Residue replacements in a minibinder against an HK97 gp10 family phage protein

The target is an HK97 gp10 family phage protein from Pseudomonas, possibly a single domain of it: MSIFNEVMQTHDQAQQALKARRADEAAKKTAEIELFVSKVELGFSAVVIPLFEEFVRDAAAYGFAAKLGEYNRKPDNHYISLRIIPIKGSSFGTDASVDSVFAIKAVIATQKVSYLSYFDQRPGIHNGVTSAEYGWQSLNRDQIEKQLKDFLTRSVKSRV

The starting minibinder: SRVFRPRFEGVDYEIRARRNPDENSIEVTVRTTGSASNVPRDVRILPAYSKDGSVLALDFINEDGDTLRRFLIDEDGNEIDAADAADEDFSLSN

This is the structural model for those sequences.
């Protein structure tokens, strides 16, 4: 075997090893993403949606304008929200900036779940928005109830 | 905290962001200036920091959770080109 062929054979073997390693890393990443998506879908359908439905029904029974958004499933994120106007006797109008909004966004690329609270977004009002980030394991009853309690407390306070 | 004053869909914003490590969160205060009739109705702001905290991302999202616009802001409140932060990972937890 020539010196040329010996060198190129070593090179070709190294390239094949690199290609195999890259394929293995890609397969592992795909499996991680599929597991995350599966856990998010289960958490949204089994925990979040039932609790959001209950929250919206209770808010409406108290006299708040309240509604649940759609569960949006997209390649880059899964998203669901609810909105209220925490004023007794209120109704939704054309100006959504008066709405308090609680949303959950699961970002596929980072495998993180963000909890978003918007209390009062009217122009000229200095109200904050909060954002907290966790793993998919946070999609449990205790966490969602805590987030909704905090959201409601601050939403009502924002209108005083 | 970090202050940024973007213009989005005809509305001038003043956005103040700071970390709240006690609650593992980012607090954002939003104020608009100009006519209230021009404020986008279903736009919300989602903040995230780069791993070392040097870059803040502010996503303007619609009611469906889609990002309509992303602004990247340095520690001084100046907008950064997306190419300069293309490899950054953003999250609340870093």
């Amino acid at each position: 075997m020539s010196i040329f062929n010996e060198v190129m054979q070593t090179h070709d073997q190294a390239q094949q090893a690199l290609k195999a390693r890259r394929a293995d890393e890609a397969a592992k990443k795909t499996a991680e993403i599929e597991l995350f998506v599966s856990k998010v879908e289960l958490g949204f359908s089994a925990v979040v949606i039932p609790l959001f439905e209950e929250f919206v029904r209770d808010a409406a029974a108290y006299g708040f304008a309240a509604k649940l958004g759609e569960y949006n499933r997209k390649p880059d994120n899964h998203y669901i929200s609810l909105r209220i106007i925490p004023i007794k006797g209120s109704s939704f109008g054309t100006d959504a900036s008066v709405d308090s909004v609680f949303a959950i966004k699961a970002v596929i690329a980072t495998q993180k779940v963000s909890y978003l609270s918007y209390f009062d977004q009217r122009p000229g009002i200095h109200n904050g928005v909060t954002s907290a980030e966790y793993g998919w394991q946070s999609l449990n009853r205790d966490q969602i109830e805590k987030q909704l309690k905090d959201f409601l407390t601050r939403s009502v306070k924002s209108r005083v | 905290s970090r202050v940024f004053r973007p213009r989005f869909e005809g509305v001038d914003y003043e956005i103040r962001a700071r970390r709240n490590p006690d609650e593992n969160s980012i607090e954002v205060t939003v104020r608009t200036t100009g006519s209230a009739s021009n404020v986008p109705r279903d736009v919300r702001i989602l903040p995230a920091y780069s791993k070392d905290g040097s870059v803040l991302a502010l996503d303007f999202i619609n009611e469906d959770g889609d990002t309509l616009r992303r602004f990247l802001i340095d520690e001084d409140g100046n907008e950064i080109d997306a190419a300069d932060a293309a490899d950054e990972d953003f999250s609340l937890s870093n």

All structures and binding outcomes here come from computation, and none was measured.

1. With R44K, the binder was predicted to bind about as well as the parent (the best design so far, here the starting one). On binder strand 4, lysine lay against target V101 and Y118 just as arginine had, still near the like charge of target R83. Either long, basic side chain seemed acceptable, and the parent stayed.

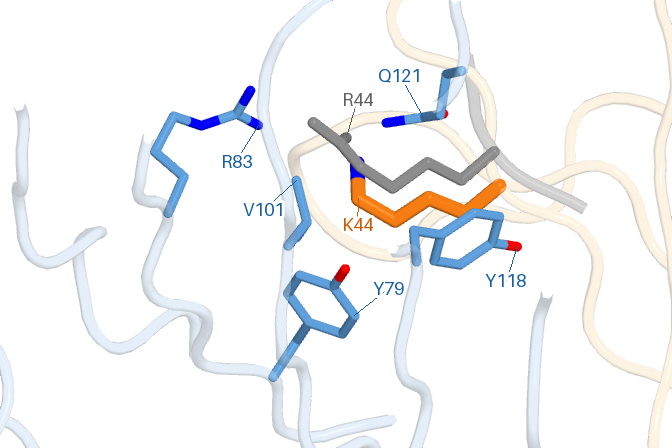
R44K near target R83, V101 and Y118, with the old side chain gray, the new one orange and target residues blue, as in all the close-ups. In every panel, a dashed line is a polar contact in that particular model; a bond that most other predictions lack is treated as absent in the text.

2. The I26H+G65E mutant bound more loosely in the model and was dropped. H26, on strand 3, kept the backbone pairing with target S131. In a binder loop, E65 traded glycine's backbone hydrogen bond to target K105 for a salt bridge and also hydrogen-bonded to target Y79. However, binder R44 lost target V101, and binder I45 lost its backbone bond to target Y118, which may have outweighed the gains.

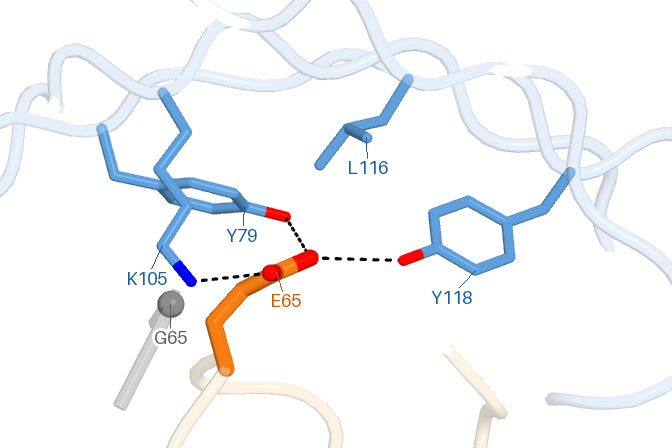
G65E with target Y79, K105, L116 and Y118.

3. Introduced into the parent, E27Y+S91R produced no net change in predicted binding, so neither was kept. Binder E27 had only grazed target V129, whereas tyrosine rested against target G128 and T130. In a binder loop, R91 gave up serine's hydrogen bond to target E133. A gain and a loss may have cancelled, or both may have mattered little.

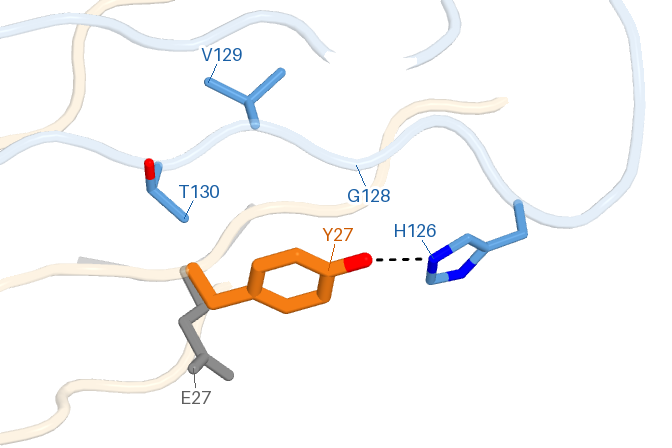
E27Y beside target G128, V129 and T130.

4. Judged against the parent, I26L+R31A conferred diminished binding in the model and was discarded. Both sites lie on binder strand 3. L26 preserved the backbone pairing with target S131, and A31 lost only a faint touch on target H126. Such small contact changes do not explain the result.

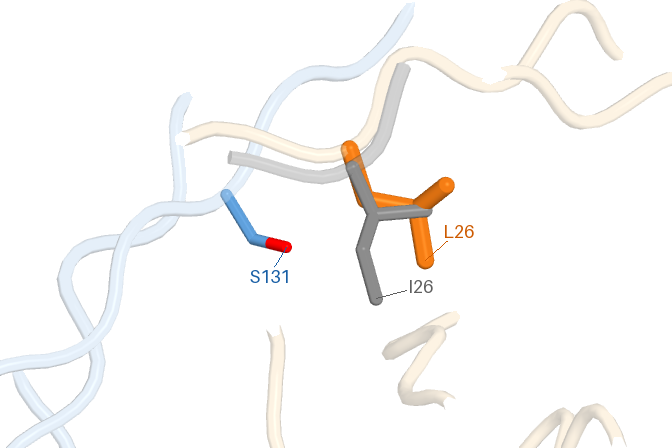
I26L next to target S131.

5. With P40K+E88V, predicted affinity climbed sharply, and this mutant became the parent. Neither binder loop position had held a lasting contact. K40 now hydrogen-bonded to target T94 and lay along T94 and D95, an acidic spot that should suit lysine, while V88 stayed clear of the target. Elsewhere, binder I61 met target Y79, binder T67 bonded to target K105, and the backbone of binder F90 bonded to target K112. The benefit may have come from this broader settling, and neither replacement can be credited alone.

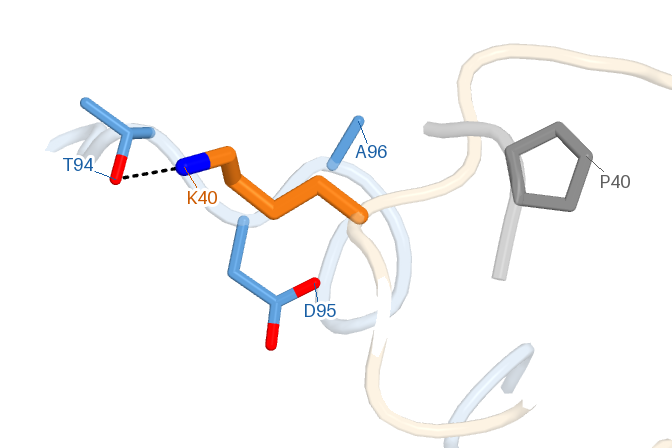
P40K with target T94, D95 and A96, the earlier binder overlaid on the new pose.

6. The V43D+G65D mutant probably bound far less strongly, going by the prediction, and was rejected. Binder loop residue D43 gained a backbone bond to target Y118. D65 replaced glycine's backbone bond to target K105 with a salt bridge and bonded to target N77. Yet the binder moved on the target, and its K40 lost target T94. Both acids tried at position 65 had now reached K105 in losing mutants, hinting that glycine fits this loop better.

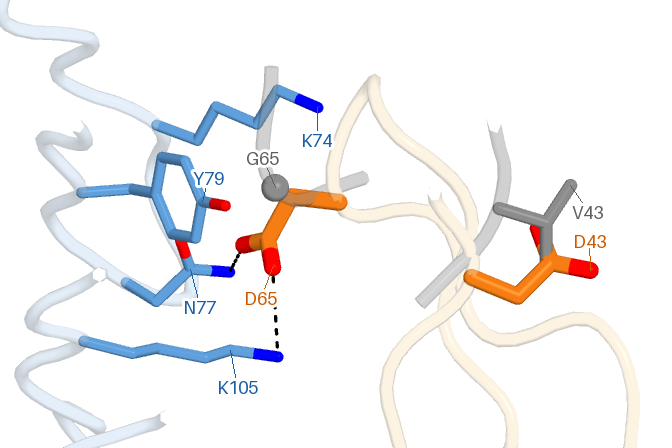
G65D and V43D, shown with target K74, N77, Y79 and K105.

7. With R41M, the binder was expected to bind worse, and the parent was retained. This binder loop arginine only brushed target A96 and S97, and methionine brushed A96 alone. Neighbouring binder K40 lost its hydrogen bond to target T94, but the contacts otherwise offer little explanation.

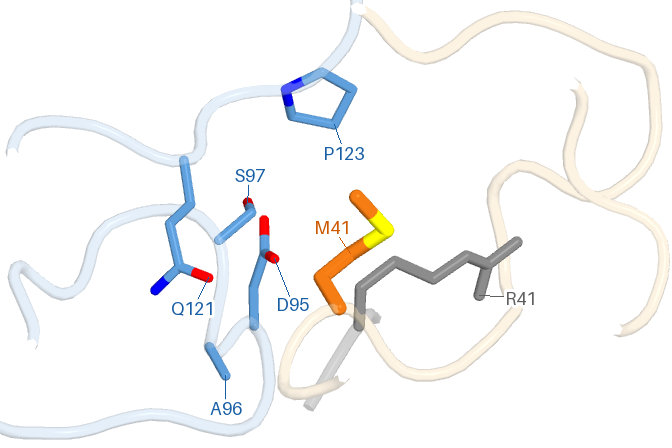
R41M near target D95, A96 and S97.

8. Once L46F was made, the binder bound more tightly in the model, and the replacement was carried forward. Leucine on binder strand 4 had covered target K105 and L116, and phenylalanine extended that to V107 and S114. The larger ring likely filled more of this patch of the target's sheet, where even lysine offers a greasy stem. The gain came despite losing the hydrogen bonds from binder K40 to target T94 and binder T67 to target K105, so neither looked essential.

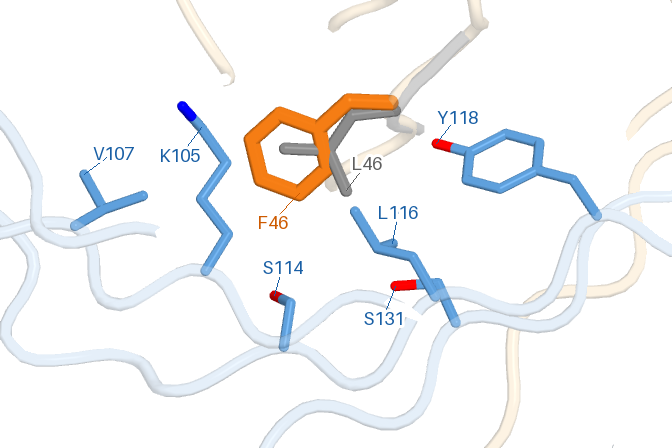
L46F among target K105, V107, S114 and L116.

9. Introduced into the new parent, N24D+R41A produced a loss in predicted binding and was set aside. On binder strand 3, N24 had bonded to the backbone of target E133 and leaned on Y134. Aspartate paired with E133 through its own backbone but lost Y134, and its charge may have been unwelcome beside a glutamate. A41 remained marginal to the interface, while binder D42 and I61 lost target A96 and Y79, respectively.

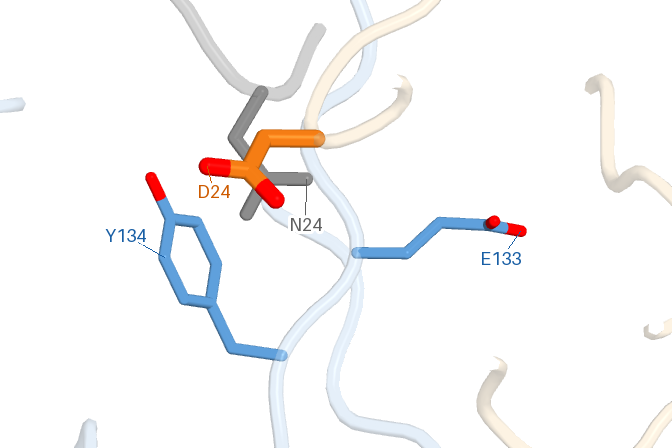
N24D beside target E133 and Y134.

10. Judged against the parent, A48V+D64P conferred essentially no change in computed binding, and it was not adopted. V48, on binder strand 4, only skimmed target K112 and E133. Loop residue P64 skimmed target N72 and Y79, as aspartate had. Both sites sat at the rim, which may explain their tolerance.

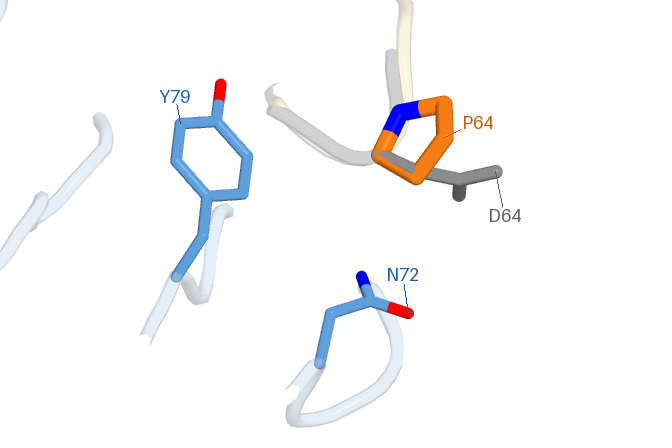
D64P near target N72 and Y79.

11. With T29D+K40P, predicted affinity was preserved, and the parent stood. D29 on binder strand 3 kept threonine's contact with target H126 and added hydrogen bonds to H126 and the N127 backbone. Restoring proline at binder position 40 left only slight contact with target T94 and D95. Either the new bonds compensated, or K40 mattered less than mutant 5 suggested.

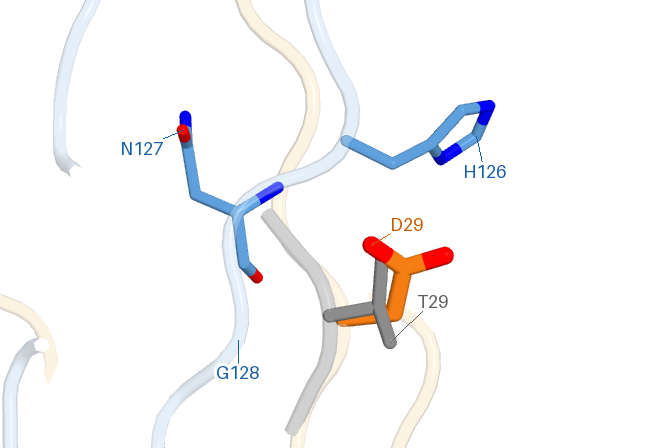
T29D with target H126, N127 and G128.

12. The E27D+Y49K mutant probably bound less strongly according to the model, and was dropped. In this parent, unlike the starting design, binder E27 formed a salt bridge with R154 on a target helix. Aspartate, one carbon shorter, did not. K49 on binder strand 4 kept tyrosine's backbone bond to target K112, so the missing bridge is the more visible suspect, though it was not tested alone.

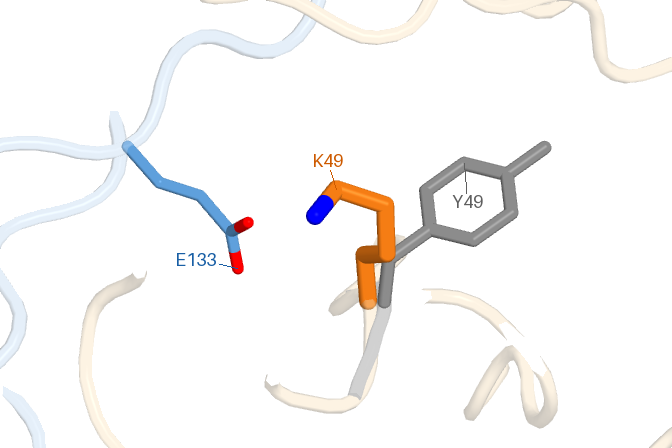
Y49K with target E133.

13. With R44L, the binder was predicted to bind worse, so arginine stayed. Leucine still touched target V101 and Y118 and removed the like charge near target R83, which might have looked helpful. The contacts do not account for the loss. Since lysine had been tolerated, length or positive charge may matter here, perhaps through the binder's own nearby D42.

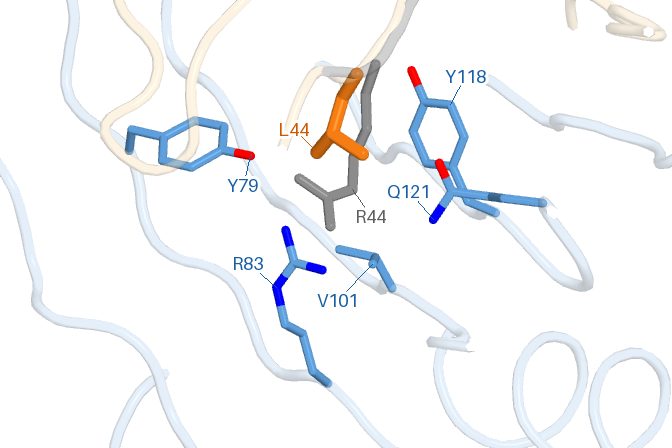
R44L near target R83, V101 and Y118.

14. Once E27K+F90L was made, the binder bound far more loosely in the model, and the mutant was rejected. K27 lost the salt bridge to target R154, which would be expected to repel it. Binder loop residue L90 lost phenylalanine's backbone bond to target K112. The binder also sat differently, losing bonds from its N24 to target E133 and its Y49 to target K112. Either replacement could have driven the rearrangement.

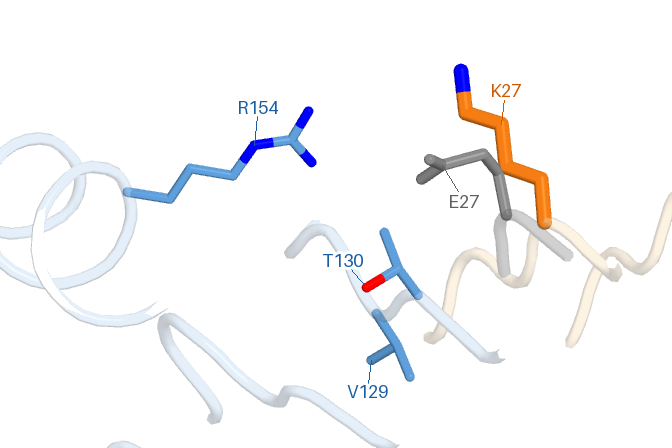
E27K with target V129, T130 and R154.

15. Introduced into the parent, T29P+F46N produced a large loss in predicted binding and was discarded. Binder P29 lost target H126, and proline, lacking a backbone NH, generally suits strands poorly. Binder N46 retained only target L116 from the patch the ring had covered. That fits a preference for hydrophobic bulk at position 46, although proline may share the blame.

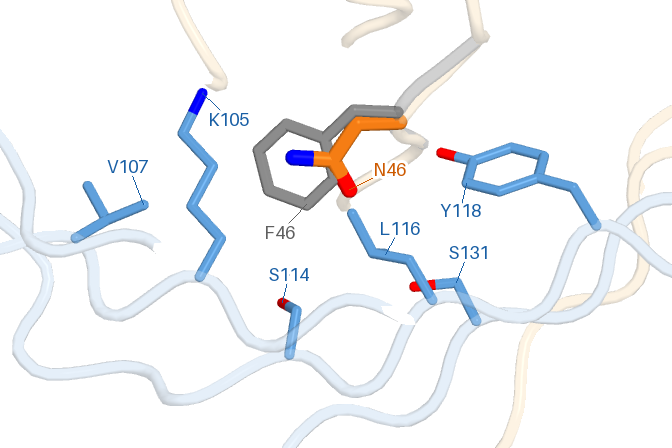
F46N among target K105, V107, S114 and L116.

16. Judged against the parent, R41D+D64E conferred no real change in modelled binding and was not kept. Binder D41 lost arginine's faint contacts with target A96 and S97, while binder E64 merely grazed target N72, K74 and Y79. Tolerance of a charge reversal argues against a simple need for positive charge at position 41, leaving the methionine result unexplained.

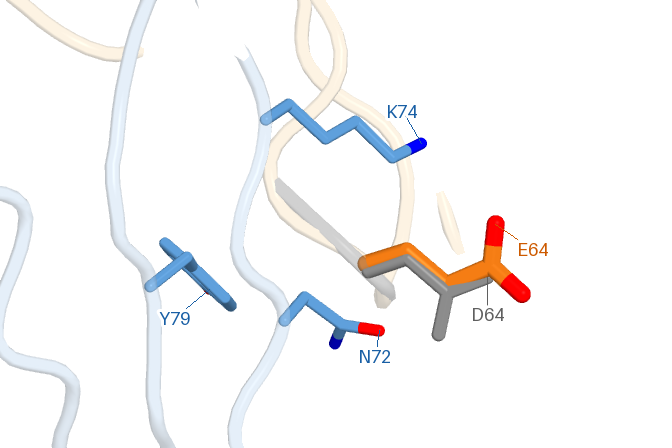
D64E near target N72, K74 and Y79.

17. With V30L+R44I, predicted affinity slipped a long way, and the parent remained. L30 on binder strand 3 brushed target Y118 instead of H126 and N127. Binder I44 touched target L116 and Y118 but left V101. Binder D42 lost its salt bridge to target R83, and binder F46 lost target V107. A shorter, branched hydrophobe at position 44 may have unsettled its neighbours, though V30L could have contributed.

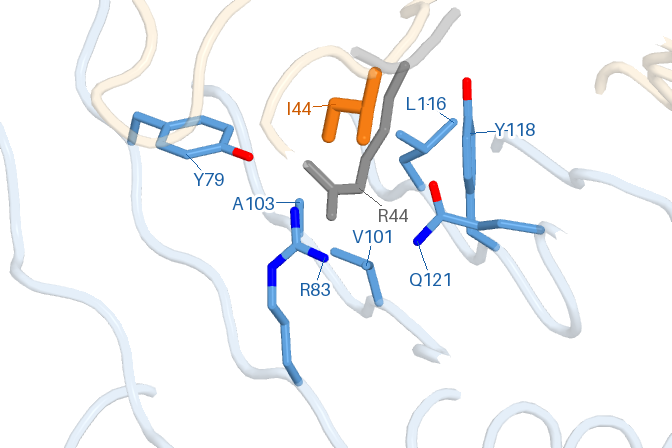
R44I with target R83, V101, L116 and Y118.

The best design overall was mutant 8, carrying P40K+E88V+L46F, and it was predicted to bind far better than the start: SRVFRPRFEGVDYEIRARRNPDENSIEVTVRTTGSASNVKRDVRIFPAYSKDGSVLALDFINEDGDTLRRFLIDEDGNEIDAADAADVDFSLSN

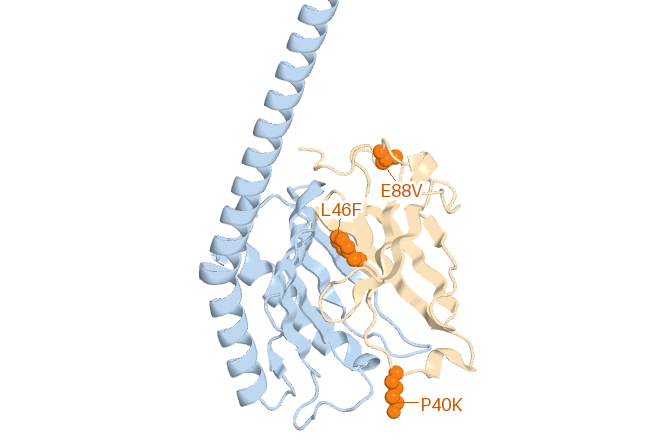
The whole final complex, with the target pale blue, the binder pale orange and side chains that differ from the start as orange spheres.

For this target, the predictions favor a binder that extends its sheet, with binder I26 and V28 pairing through their backbones with target S131 and V129. Backbone bonds from binder I45 to target Y118, G65 to target K105, and Y49 and F90 to target K112 complete the frame. The clearest side-chain preference is at binder position 46, for a large hydrophobic ring over target K105, V107, S114 and L116. Position 44 favors arginine or lysine against target V101 and Y118, despite the nearby R83.

With less certainty, since they were only changed in pairs, the predictions favor glutamate at binder position 27 for target R154, asparagine at 24, isoleucine at 26 and glycine at 65. K40 and V88 are best kept together, as their shares of the gain were never separated. The final model also has salt bridges from binder D42 and D66 to target R83 and K74, while rim positions 48 and 64 appear forgiving.

The predictions discourage branched hydrophobes at binder position 44 and methionine at 41. More tentatively, they discourage a small polar residue at 46, aspartate or lysine at 27, proline at 29 and acids at 65, where a new salt bridge was not enough to improve modelled binding.